# Sequence changes at an antibody interface with a Pseudomonas Rap1a domain protein

The target was a Rap1a immunity protein domain-containing protein from Pseudomonas, possibly represented here by a single domain. The binding site spanned several helices and neighbouring loops, and the binder was an antibody Fv. Every structure and binding outcome described here came from computation, and none from experiment.

Target sequence: MASAANYATCLLDKLPGVENQAATTAAVVMCEADYPGGMAKVPQGDSRGVFASYRSGSECTLEKSRDTRFVRAVQLISSACHRLYDQPQPPTRKPDLFDEFNIKP

Starting antibody: VH: QVQLVQSGAEVKKPGSSVKVSCKASGYTFTDYDINWVRQAPGQGLEWMGWIIIRDDLAYYNPKFKGRVTITADKSTSTAYMELSSLRSEDTAVYYCARTTLNSMMGYWGQGTTVTVSS VL: DIVMTQSPDSLAVSLGERATINCRSSQSLLDAPGINALEWYQQKPGQPPKLLIYKASNRFSGVPDRFSGSGSGTDFTLTISSLQAEDVAVYYCFHILAIPLTFGGGTKVEIK

Co-folded model of the target and the binder:
């Protein structure tokens, strides 16, 4: 169901549409500061539900990545979207494509 | 072990299209992305595009002006790059390359030579 | 587009000596605090490229300790501390900050 703001919702609020790398960097720094522990603290499927904005992580990614060409922003949007909107599944650690935000198991 | 096996050499006429395949094995295909890079004889490397396999979402180098299409078939773990309206300057070796956890192109296919001549 | 400029175009180094390759980007490659979106690739004749360095300074798995990357922002260096015969190759820097991703022009390293 919808829940409180977290690292993933922070990224999806700030990263879509960024026009330069400084804005991308600032957004990530702010989200890390506001939500210590990062993606590891975000429950899988946290934004799913009857009133969810997206049916899947891929639908979310397509919509949220539409207007950005910064690789890190695209990959963070995808990671956040899949974390929030994919169905919960048995514990599987799919590491981020880039590990700069990797949380040790 | 991670392997990317590409289709064989192609000889093409100007104005035609070529579709190069890149069959992945040794890992879960949807967990990583694929880049396409080319290299003309005696020249440097040129990035063509990248596909996020999980999302079926591709990004392209604008230099190719819509002549390149990158796709994937999840059921066969195979990525494809199609280049249309071929010109002699498209003669090159074409590589696919998989992302790693930390990098864009950690595992590379063997290359596919495409020769465009009349 | 971000332009990647390598120097020198070619370099001859005696076995066991230090080789230094420079790469400069037309824009800062800082992707996060302390993280640069810069990779180094090695390509030996007749072979596909191989990843050497990611995030400007991290060696990829299996890359010998004699390879190191340094620099930040717009100026980067690949260093081979003690050149070996098998290090004869062309070396490319590559940025992964924004589309399009672009390579430097390459630096050919040979034995003197």
């Amino acid at each position: 169901m919808a829940s409180a703001a977290n690292y993933a919702t922070c990224l999806l609020d700030k990263l879509p549409g960024v026009e330069n790398q400084a804005a991308t960097t600032a957004a990530v720094v702010m989200c890390e500061a506001d939500y210590p522990g990062g993606m590891a603290k975000v429950p899988q499927g946290d934004s799913r539900g009857v009133f969810a904005s997206y049916r899947s992580g891929s639908e979310c990614t397509l919509e949220k990545s539409r207007d950005t060409r910064f690789v890190r922003a695209v990959q963070l949007i995808s990671s956040a979207c899949h974390r929030l909107y994919d169905q919960p599944q048995p514990p599987t650690r799919k590491p981020d494509l880039f590990d700069e935000f990797n949380i040790k198991p | 072990q991670v392997q990317l096996v590409q289709s064989g050499a192609e000889v093409k006429k100007p104005g035609s299209s070529v579709k190069v395949s890149c069959k992945a094995s040794g890992y879960t295909f949807t967990d990583y992305d694929i880049n396409w890079v080319r290299q003309a004889p005696g020249q440097g490397l040129e990035w063509m595009g990248w596909i996020i396999i999980r999302d079926d979402l591709a990004y392209y180098n604008p230099k190719f002006k819509g002549r390149v299409t990158i796709t994937a078939d999840k059921s066969t773990s195979t990525a494809y790059m199609e280049l249309s309206s071929l010109r002699s300057e498209d003669t090159a070796v074409y590589y696919c390359a998989r992302t790693t956890l930390n990098s864009m192109m950690g595992y590379w296919g063997q290359g596919t030579t495409v020769t465009v001549s009349s | 587009d971000i332009v990647m400029t390598q120097s020198p175009d070619s370099l001859a180094v005696s076995l066991g000596e230090r080789a230094t390759i420079n790469c400069r980007s037309s824009q800062s490659l800082l992707d996060a605090p302390g993280i640069n979106a810069l990779e180094w690739y090695q390509q030996k004749p007749g072979q596909p490229p191989k990843l050497l360095i990611y995030k400007a300074s991290n060696r990829f798995s299996g890359v010998p300790d004699r390879f190191s990357g340094s620099g930040s922002g717009t100026d980067f260096t690949l260093t081979i501390s003690s050149l070996q015969a098998e290090d004869v190759a062309v070396y490319y820097c590559f940025h992964i900050l924004a589309i399009p991703l672009t390579f430097g022009g390459g630096t050919k390293v040979e034995i003197k």

Heavy- and light-chain residues carry the prefixes H: and L:, while target residues have none. Numbering is sequential along each chain.

In the starting model, H:R54 and H:D55 of CDR-H2 hydrogen-bonded to a polar patch formed by S58, S78 and H82. H:W50, H:Y59 and H:M104 covered the hydrophobic pair V71 and V74. CDR-L1 met Q21, T25 and R72, and CDR-L3 ran along R69 to V71.

## 1. H:W50Y/H:N102G

For H:W50Y/H:N102G, the model expected binding to fall sharply. The CDR-H2 tryptophan had rested against V71, V74 and Q75, whereas tyrosine only grazed the valines in a shifted pose. In CDR-H3, glycine brushed D99, where asparagine had lacked a stable partner. The smaller ring plausibly covered the hydrophobic patch less well, although added loop flexibility from glycine could also have contributed.

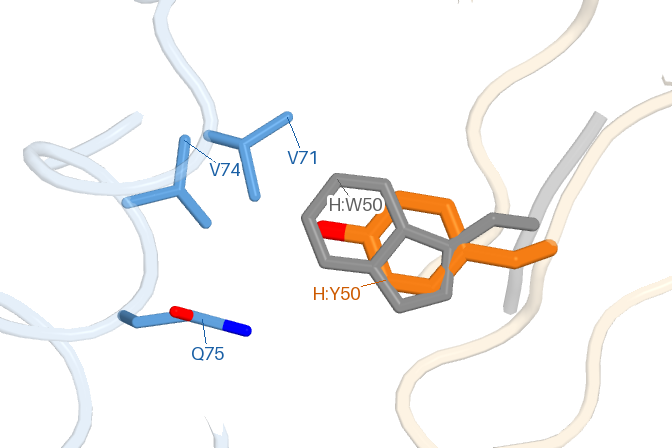
H:W50Y beside V71, V74 and Q75, with the old side chain in gray, the new in orange and target residues in blue. Only one of the repeated predictions is pictured each time, with dashes for its possible hydrogen bonds; the discussion ignores those that don't recur across predictions.

## 2. H:L101G/H:M104F

The H:L101G/H:M104F candidate was predicted to be beneficial and became the parent sequence. Both mutations lay in CDR-H3. Neither leucine nor glycine at H:101 held a steady target contact, and phenylalanine lay against V71 as methionine had. A rigid ring may have suited that surface, or removing leucine may have allowed the accompanying change in pose, but the effects were not separated.

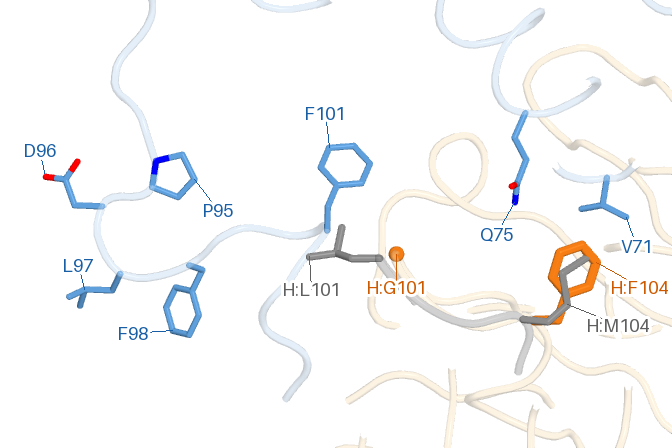
H:L101G/H:M104F with V71, Q75, P95 to F98 and F101.

## 3. H:T28R/L:L30H

With H:T28R/L:L30H applied, binding was expected to persist essentially unchanged, and the parent sequence was kept. The CDR-H1 arginine reached the edges of Q89 and T92, where threonine had made no lasting contact. The CDR-L1 histidine retained leucine's faint contact with Q21 but not T25. Although the pose moved and L:D31 gained a hydrogen bond to Q21, both mutated positions appeared peripheral.

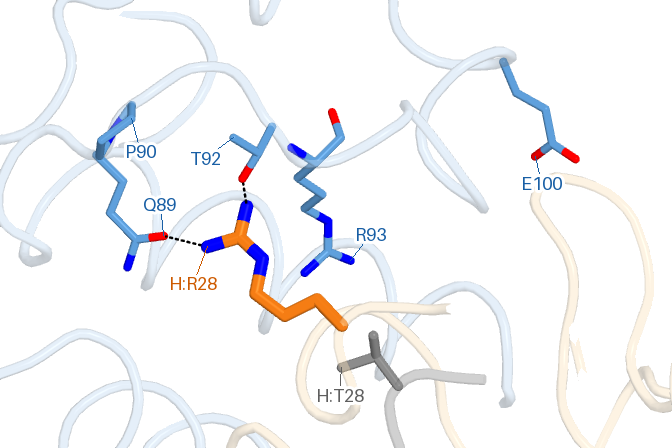
H:T28R with Q89, P90, T92, R93 and E100.

## 4. H:F104Y

Relative to the parent sequence, H:F104Y made the predicted interaction weaker and was discarded. Tyrosine lost the contact that phenylalanine had made with V71, and a hydrogen bond gained between L:D31 and Q21 in the altered pose did not compensate. The added hydroxyl was probably hard to accommodate against a nonpolar surface.

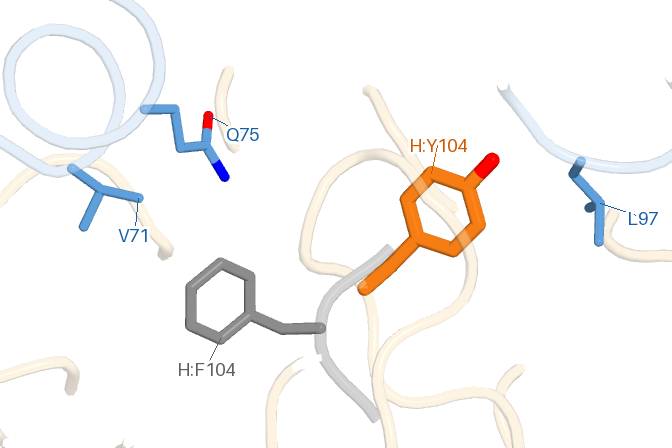
H:F104Y near V71, Q75 and L97.

## 5. H:Y32W/H:Y107E

For H:Y32W/H:Y107E, the model expected binding to hold, and neither mutation was adopted. H:Y32 in CDR-H1 had skimmed E100, F101 and K104, while H:Y107 in CDR-H3 had leaned on K104. The pose changed and neither replacement engaged the target steadily, suggesting that those contacts near its C-terminus had contributed little.

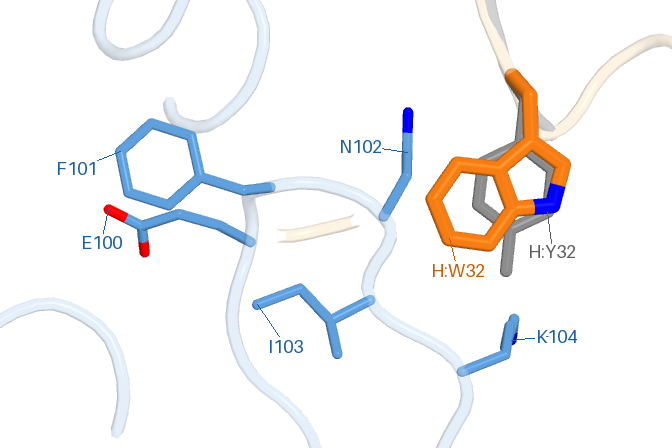
H:Y32W alongside target residues E100 to K104.

## 6. H:R54L/L:D31Y

The computed verdict on H:R54L/L:D31Y was detrimental, so the parent sequence stood. Leucine kept the backbone hydrogen bond to S58 and lay against H82 and R93, but could not reproduce arginine's side-chain bonds to S78 and H82. The CDR-L1 tyrosine stayed against R72 and spread onto Q21 and F98, while the rearranged complex added contacts with L97 and F98 elsewhere. Losing polar bonds, or the negative charge beside R72, may have outweighed this extra packing.

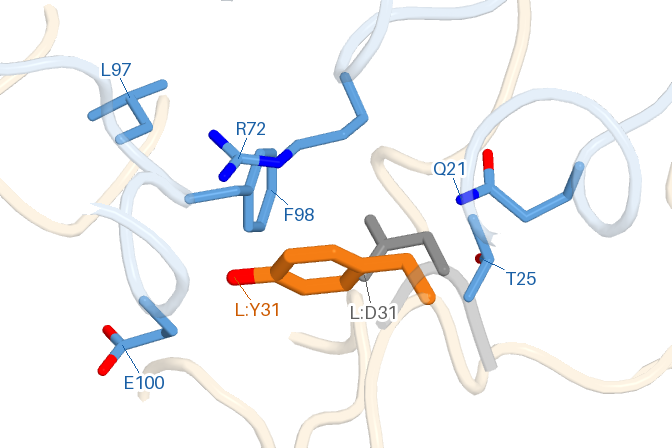
L:D31Y among Q21, T25, R72 and F98.

## 7. L:I35V/L:I99V

When L:I35V/L:I99V was applied, binding was predicted to strengthen, and both mutations were carried forward. Each removed one methyl group. L:35 in CDR-L1 had no stable target contact before or after. In CDR-L3, valine preserved the backbone-mediated hydrogen bonds with R69, though not isoleucine's packing against it in this model. These contacts did not explain the gain.

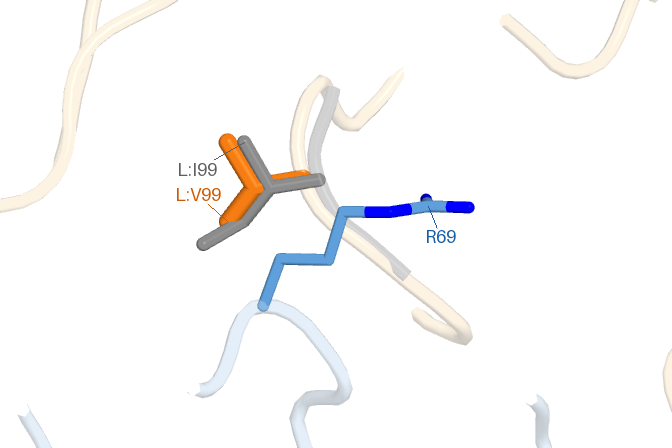
L:I99V next to R69.

## 8. H:D56Y

Compared with the parent sequence, H:D56Y left the modelled interaction neither stronger nor weaker and was not retained. This CDR-H2 aspartate had only brushed L62, and tyrosine found no consistent partner as the pose shifted. An aromatic ring apparently offered little without a surface to lie on.

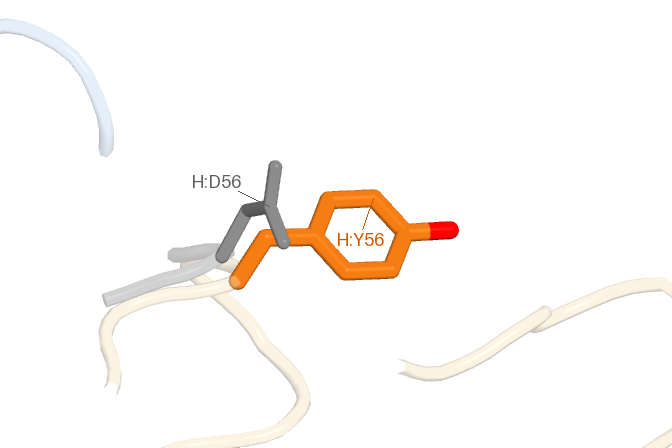
H:D56Y, with no target residue near enough to be drawn.

## 9. H:R54E

For H:R54E, the model expected binding to stay level, and arginine was kept. Glutamate maintained the backbone bond to S58 and the packing with H82, but lost the side-chain bonds to S78 and H82 and sat near the similarly charged D86. Tolerance of this charge reversal implied that arginine's side-chain bonds were dispensable. It also cast suspicion on L:D31Y in candidate 6, although leucine at H:54 was never tested alone.

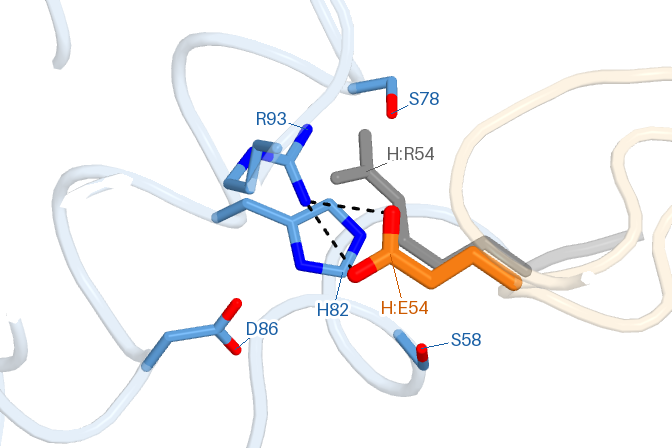
H:R54E with S58, S78, H82, D86 and R93.

## 10. L:P33L

The L:P33L candidate was judged beneficial in the prediction and became the parent sequence. Proline had made only glancing contact with T25, whereas leucine settled against R72. In the new pose, L:D31 gave up its contacts with Q21 and formed a salt bridge with R72, and L:A32 came to rest on T24 and V28. Releasing proline's backbone constraint may have let CDR-L1 fit better as a whole.

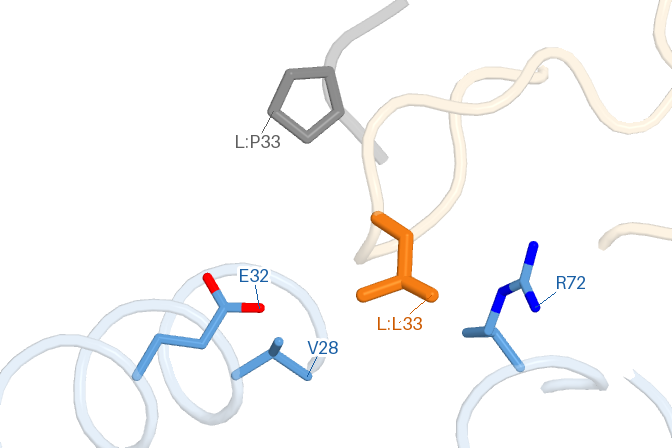
L:P33L with V28, E32 and R72, the previous binder superimposed on the new pose.

## 11. L:V35L

With L:V35L in place, binding was expected to remain much the same, and valine stayed. Both side chains only grazed R72, so the extra carbon apparently added no useful packing. The salt bridge between L:K55 of CDR-L2 and E100 disappeared without evident cost.

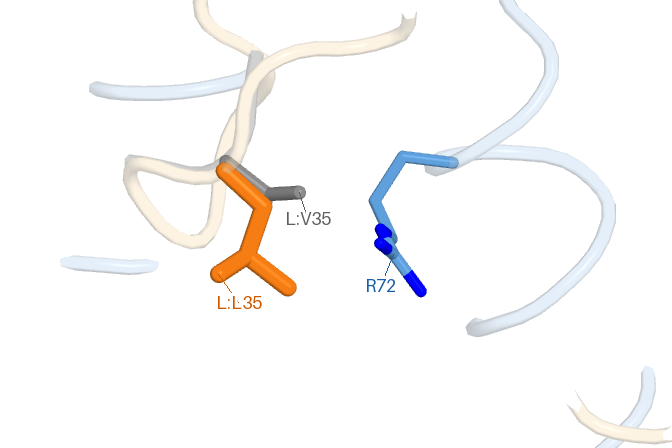
L:V35L near R72.

## 12. H:S103H/L:L101I

Relative to the parent sequence, H:S103H/L:L101I weakened the computed interaction and was dropped. The CDR-H3 serine had lightly touched F101 and the CDR-L3 leucine V71, and neither replacement kept that contact. The pose also moved, separating H:F104 from V71 and L:K55 from E100. The harm therefore seemed indirect, perhaps arising from added bulk or altered branching near the hydrophobic centre of the interface.

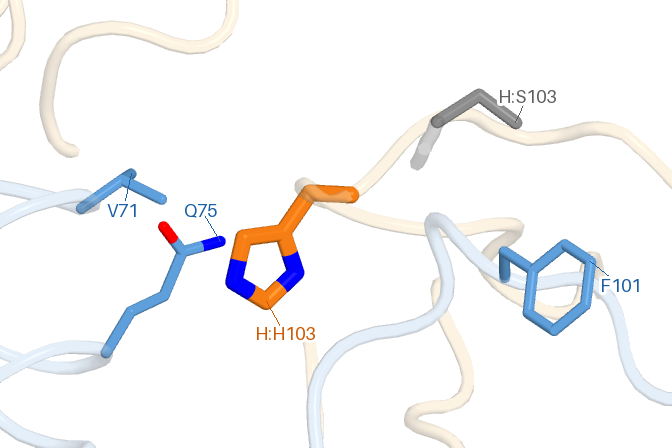
H:S103H with V71, Q75 and F101.

## 13. H:D55N/H:G101A

For H:D55N/H:G101A, the model expected binding to fall, and the parent sequence was retained. Asparagine preserved the hydrogen bonds to S58, S78 and H82 and the packing with T61, though not with S58. Alanine added a backbone hydrogen bond to E100, and H:R54 gained a salt bridge with D86. The contacts thus gave little reason for the decline. Loss of aspartate's charge or of glycine's conformational freedom could have been responsible.

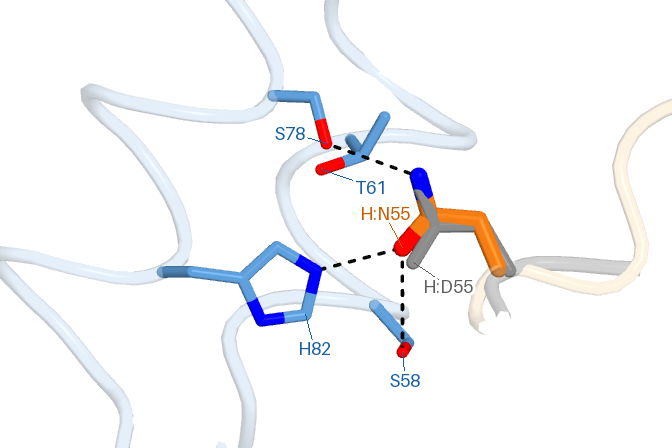
H:D55N among S58, T61, S78 and H82.

## 14. H:D55E/L:L33R

The H:D55E/L:L33R candidate was predicted to be detrimental and was set aside. Glutamate kept aspartate's charge and hydrogen-bond partners, but its length may have displaced CDR-H2, since H:R54 lost its backbone bond to S58. Arginine at L:33 still lay against R72 but brought like charges together, and L:D31 lost both its packing and its salt bridge there. Either disturbance could have accounted for the result.

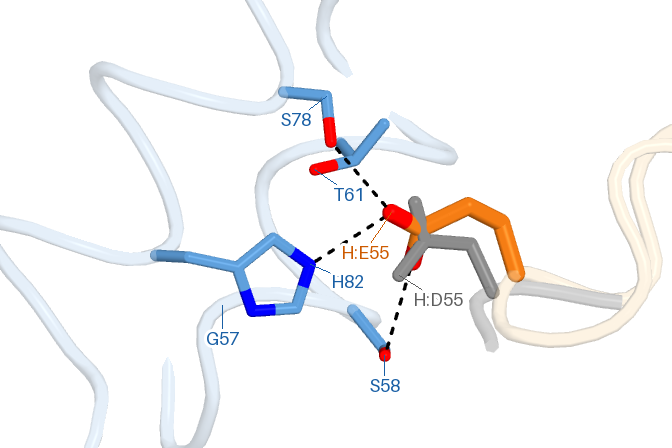
H:D55E with G57, S58, T61, S78 and H82.

## 15. H:D56G/L:D31E

When H:D56G/L:D31E was applied, binding was expected to weaken, and the pair was not kept. Glycine gave up only a marginal contact with L62. Glutamate remained against R72 without the salt bridge, while L:A32 left T24 and L:L33 left R72. This suggested that CDR-L1 needed the shorter acid, although an effect of glycine on CDR-H2 could not be excluded.

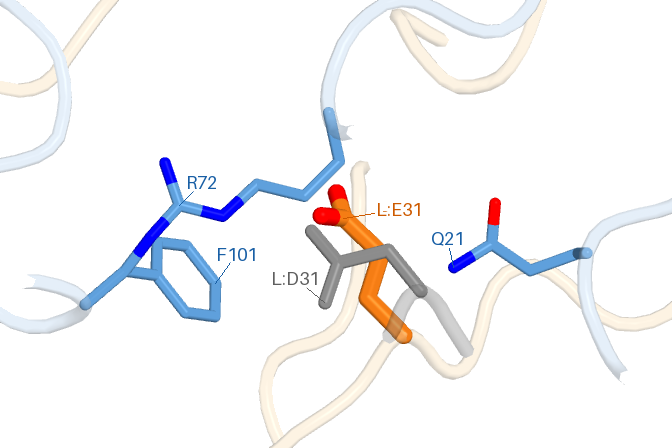
L:D31E with Q21, R72 and F101.

## 16. H:D55K

Against the parent sequence, H:D55K made the predicted interaction far weaker and was rejected. Aspartate had hydrogen-bonded to S58, S78 and H82, whereas with lysine the antibody could not be placed reliably on the target. This single mutation isolated the sensitivity of H:55. A long cationic side chain, unable to accept hydrogen bonds, was presumably ill suited to that cluster of donors.

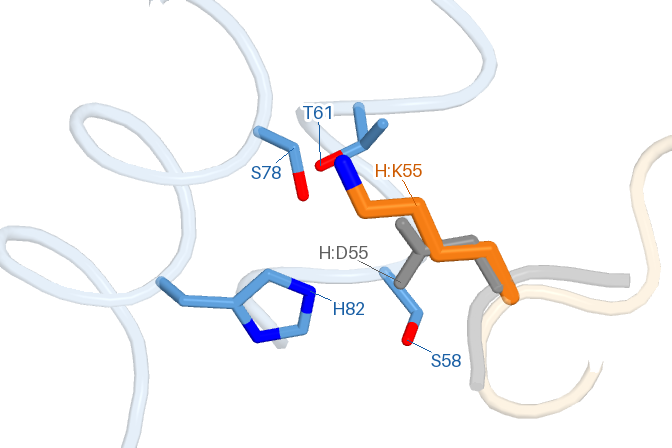
H:D55K overlaid on the parent's pose, with S58, T61, S78 and H82.

## 17. H:D55Y/L:L33E

For H:D55Y/L:L33E, the model expected binding to fall steeply, leaving the parent sequence in place. Tyrosine replaced the compact acid at the polar patch, and glutamate replaced the leucine lying on R72. The binding geometry was too uncertain to assign new contacts. Glutamate might in principle have paired with R72, so the bulky ring at H:55 was the likelier, though unproven, cause.

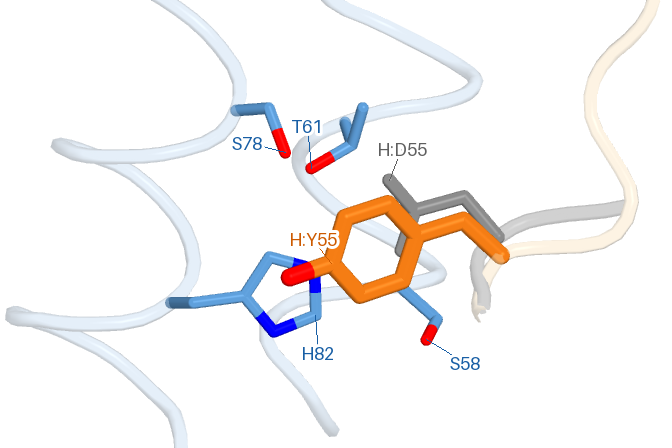
H:D55Y with S58, T61, S78 and H82.

## 18. H:D55L/L:D31S

The computed verdict on H:D55L/L:D31S was strongly detrimental, and neither mutation was adopted. No dependable arrangement of the complex emerged. Chemically, leucine could not supply aspartate's hydrogen bonds to S58, S78 and H82, and serine lacked the charge for a salt bridge with R72. Both polar anchors were probably compromised, in unknown proportions.

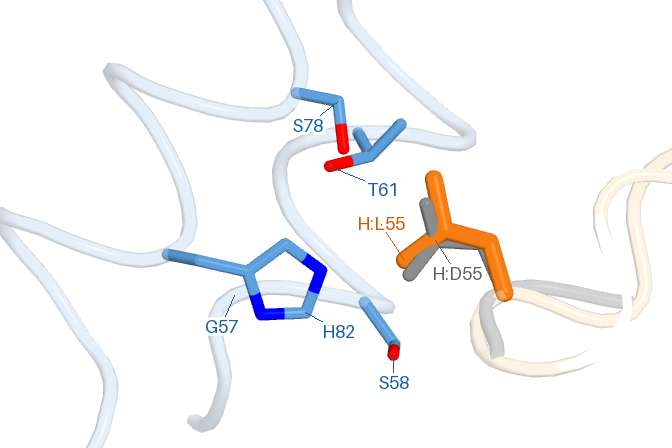
H:D55L overlaid on the parent's pose, with G57, S58, T61, S78 and H82.

## The resulting design and the target's preferences

The best design was candidate 10, which carried H:L101G/H:M104F/L:P33L/L:I35V/L:I99V. It was predicted to bind far better than the starting antibody, and its interface was modelled with confidence.

Final antibody: VH: QVQLVQSGAEVKKPGSSVKVSCKASGYTFTDYDINWVRQAPGQGLEWMGWIIIRDDLAYYNPKFKGRVTITADKSTSTAYMELSSLRSEDTAVYYCARTTGNSFMGYWGQGTTVTVSS VL: DIVMTQSPDSLAVSLGERATINCRSSQSLLDALGVNALEWYQQKPGQPPKLLIYKASNRFSGVPDRFSGSGSGTDFTLTISSLQAEDVAVYYCFHILAVPLTFGGGTKVEIK

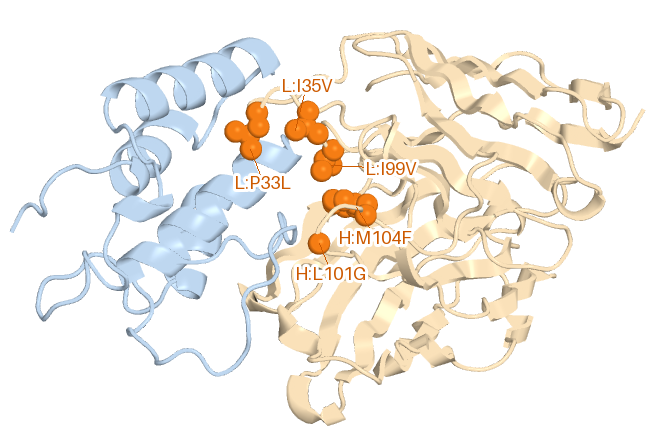
The final complex, with the target in pale blue, the binder in pale orange and side chains differing from the start as orange spheres.

The predictions favoured a hydrophobic centre supported by polar anchors. The clearest preference was for a short acid at H:55, facing S58, T61, S78 and H82. Every candidate that replaced this aspartate fared worse, although only lysine was tested alone. Over V71 and V74, the models favoured large, mostly nonpolar aromatics, namely tryptophan at H:50 and phenylalanine at H:104, the latter accompanied by glycine at H:101. At R72, they favoured aspartate at L:31 for the salt bridge and leucine at L:33 for packing. CDR-L3 held R69 and V71 largely through its backbone, and valine sufficed at L:99.

The predictions argued against positive, bulky or nonpolar residues at H:55 and against tyrosine at H:104. Less directly, paired mutations cautioned against a smaller ring at H:50, replacement of L:D31, a positive charge beside R72 and changes that pulled H:F104 off V71. The mutations tolerated at H:28, H:32, H:54, H:56, H:107 and L:30 brought no predicted gain.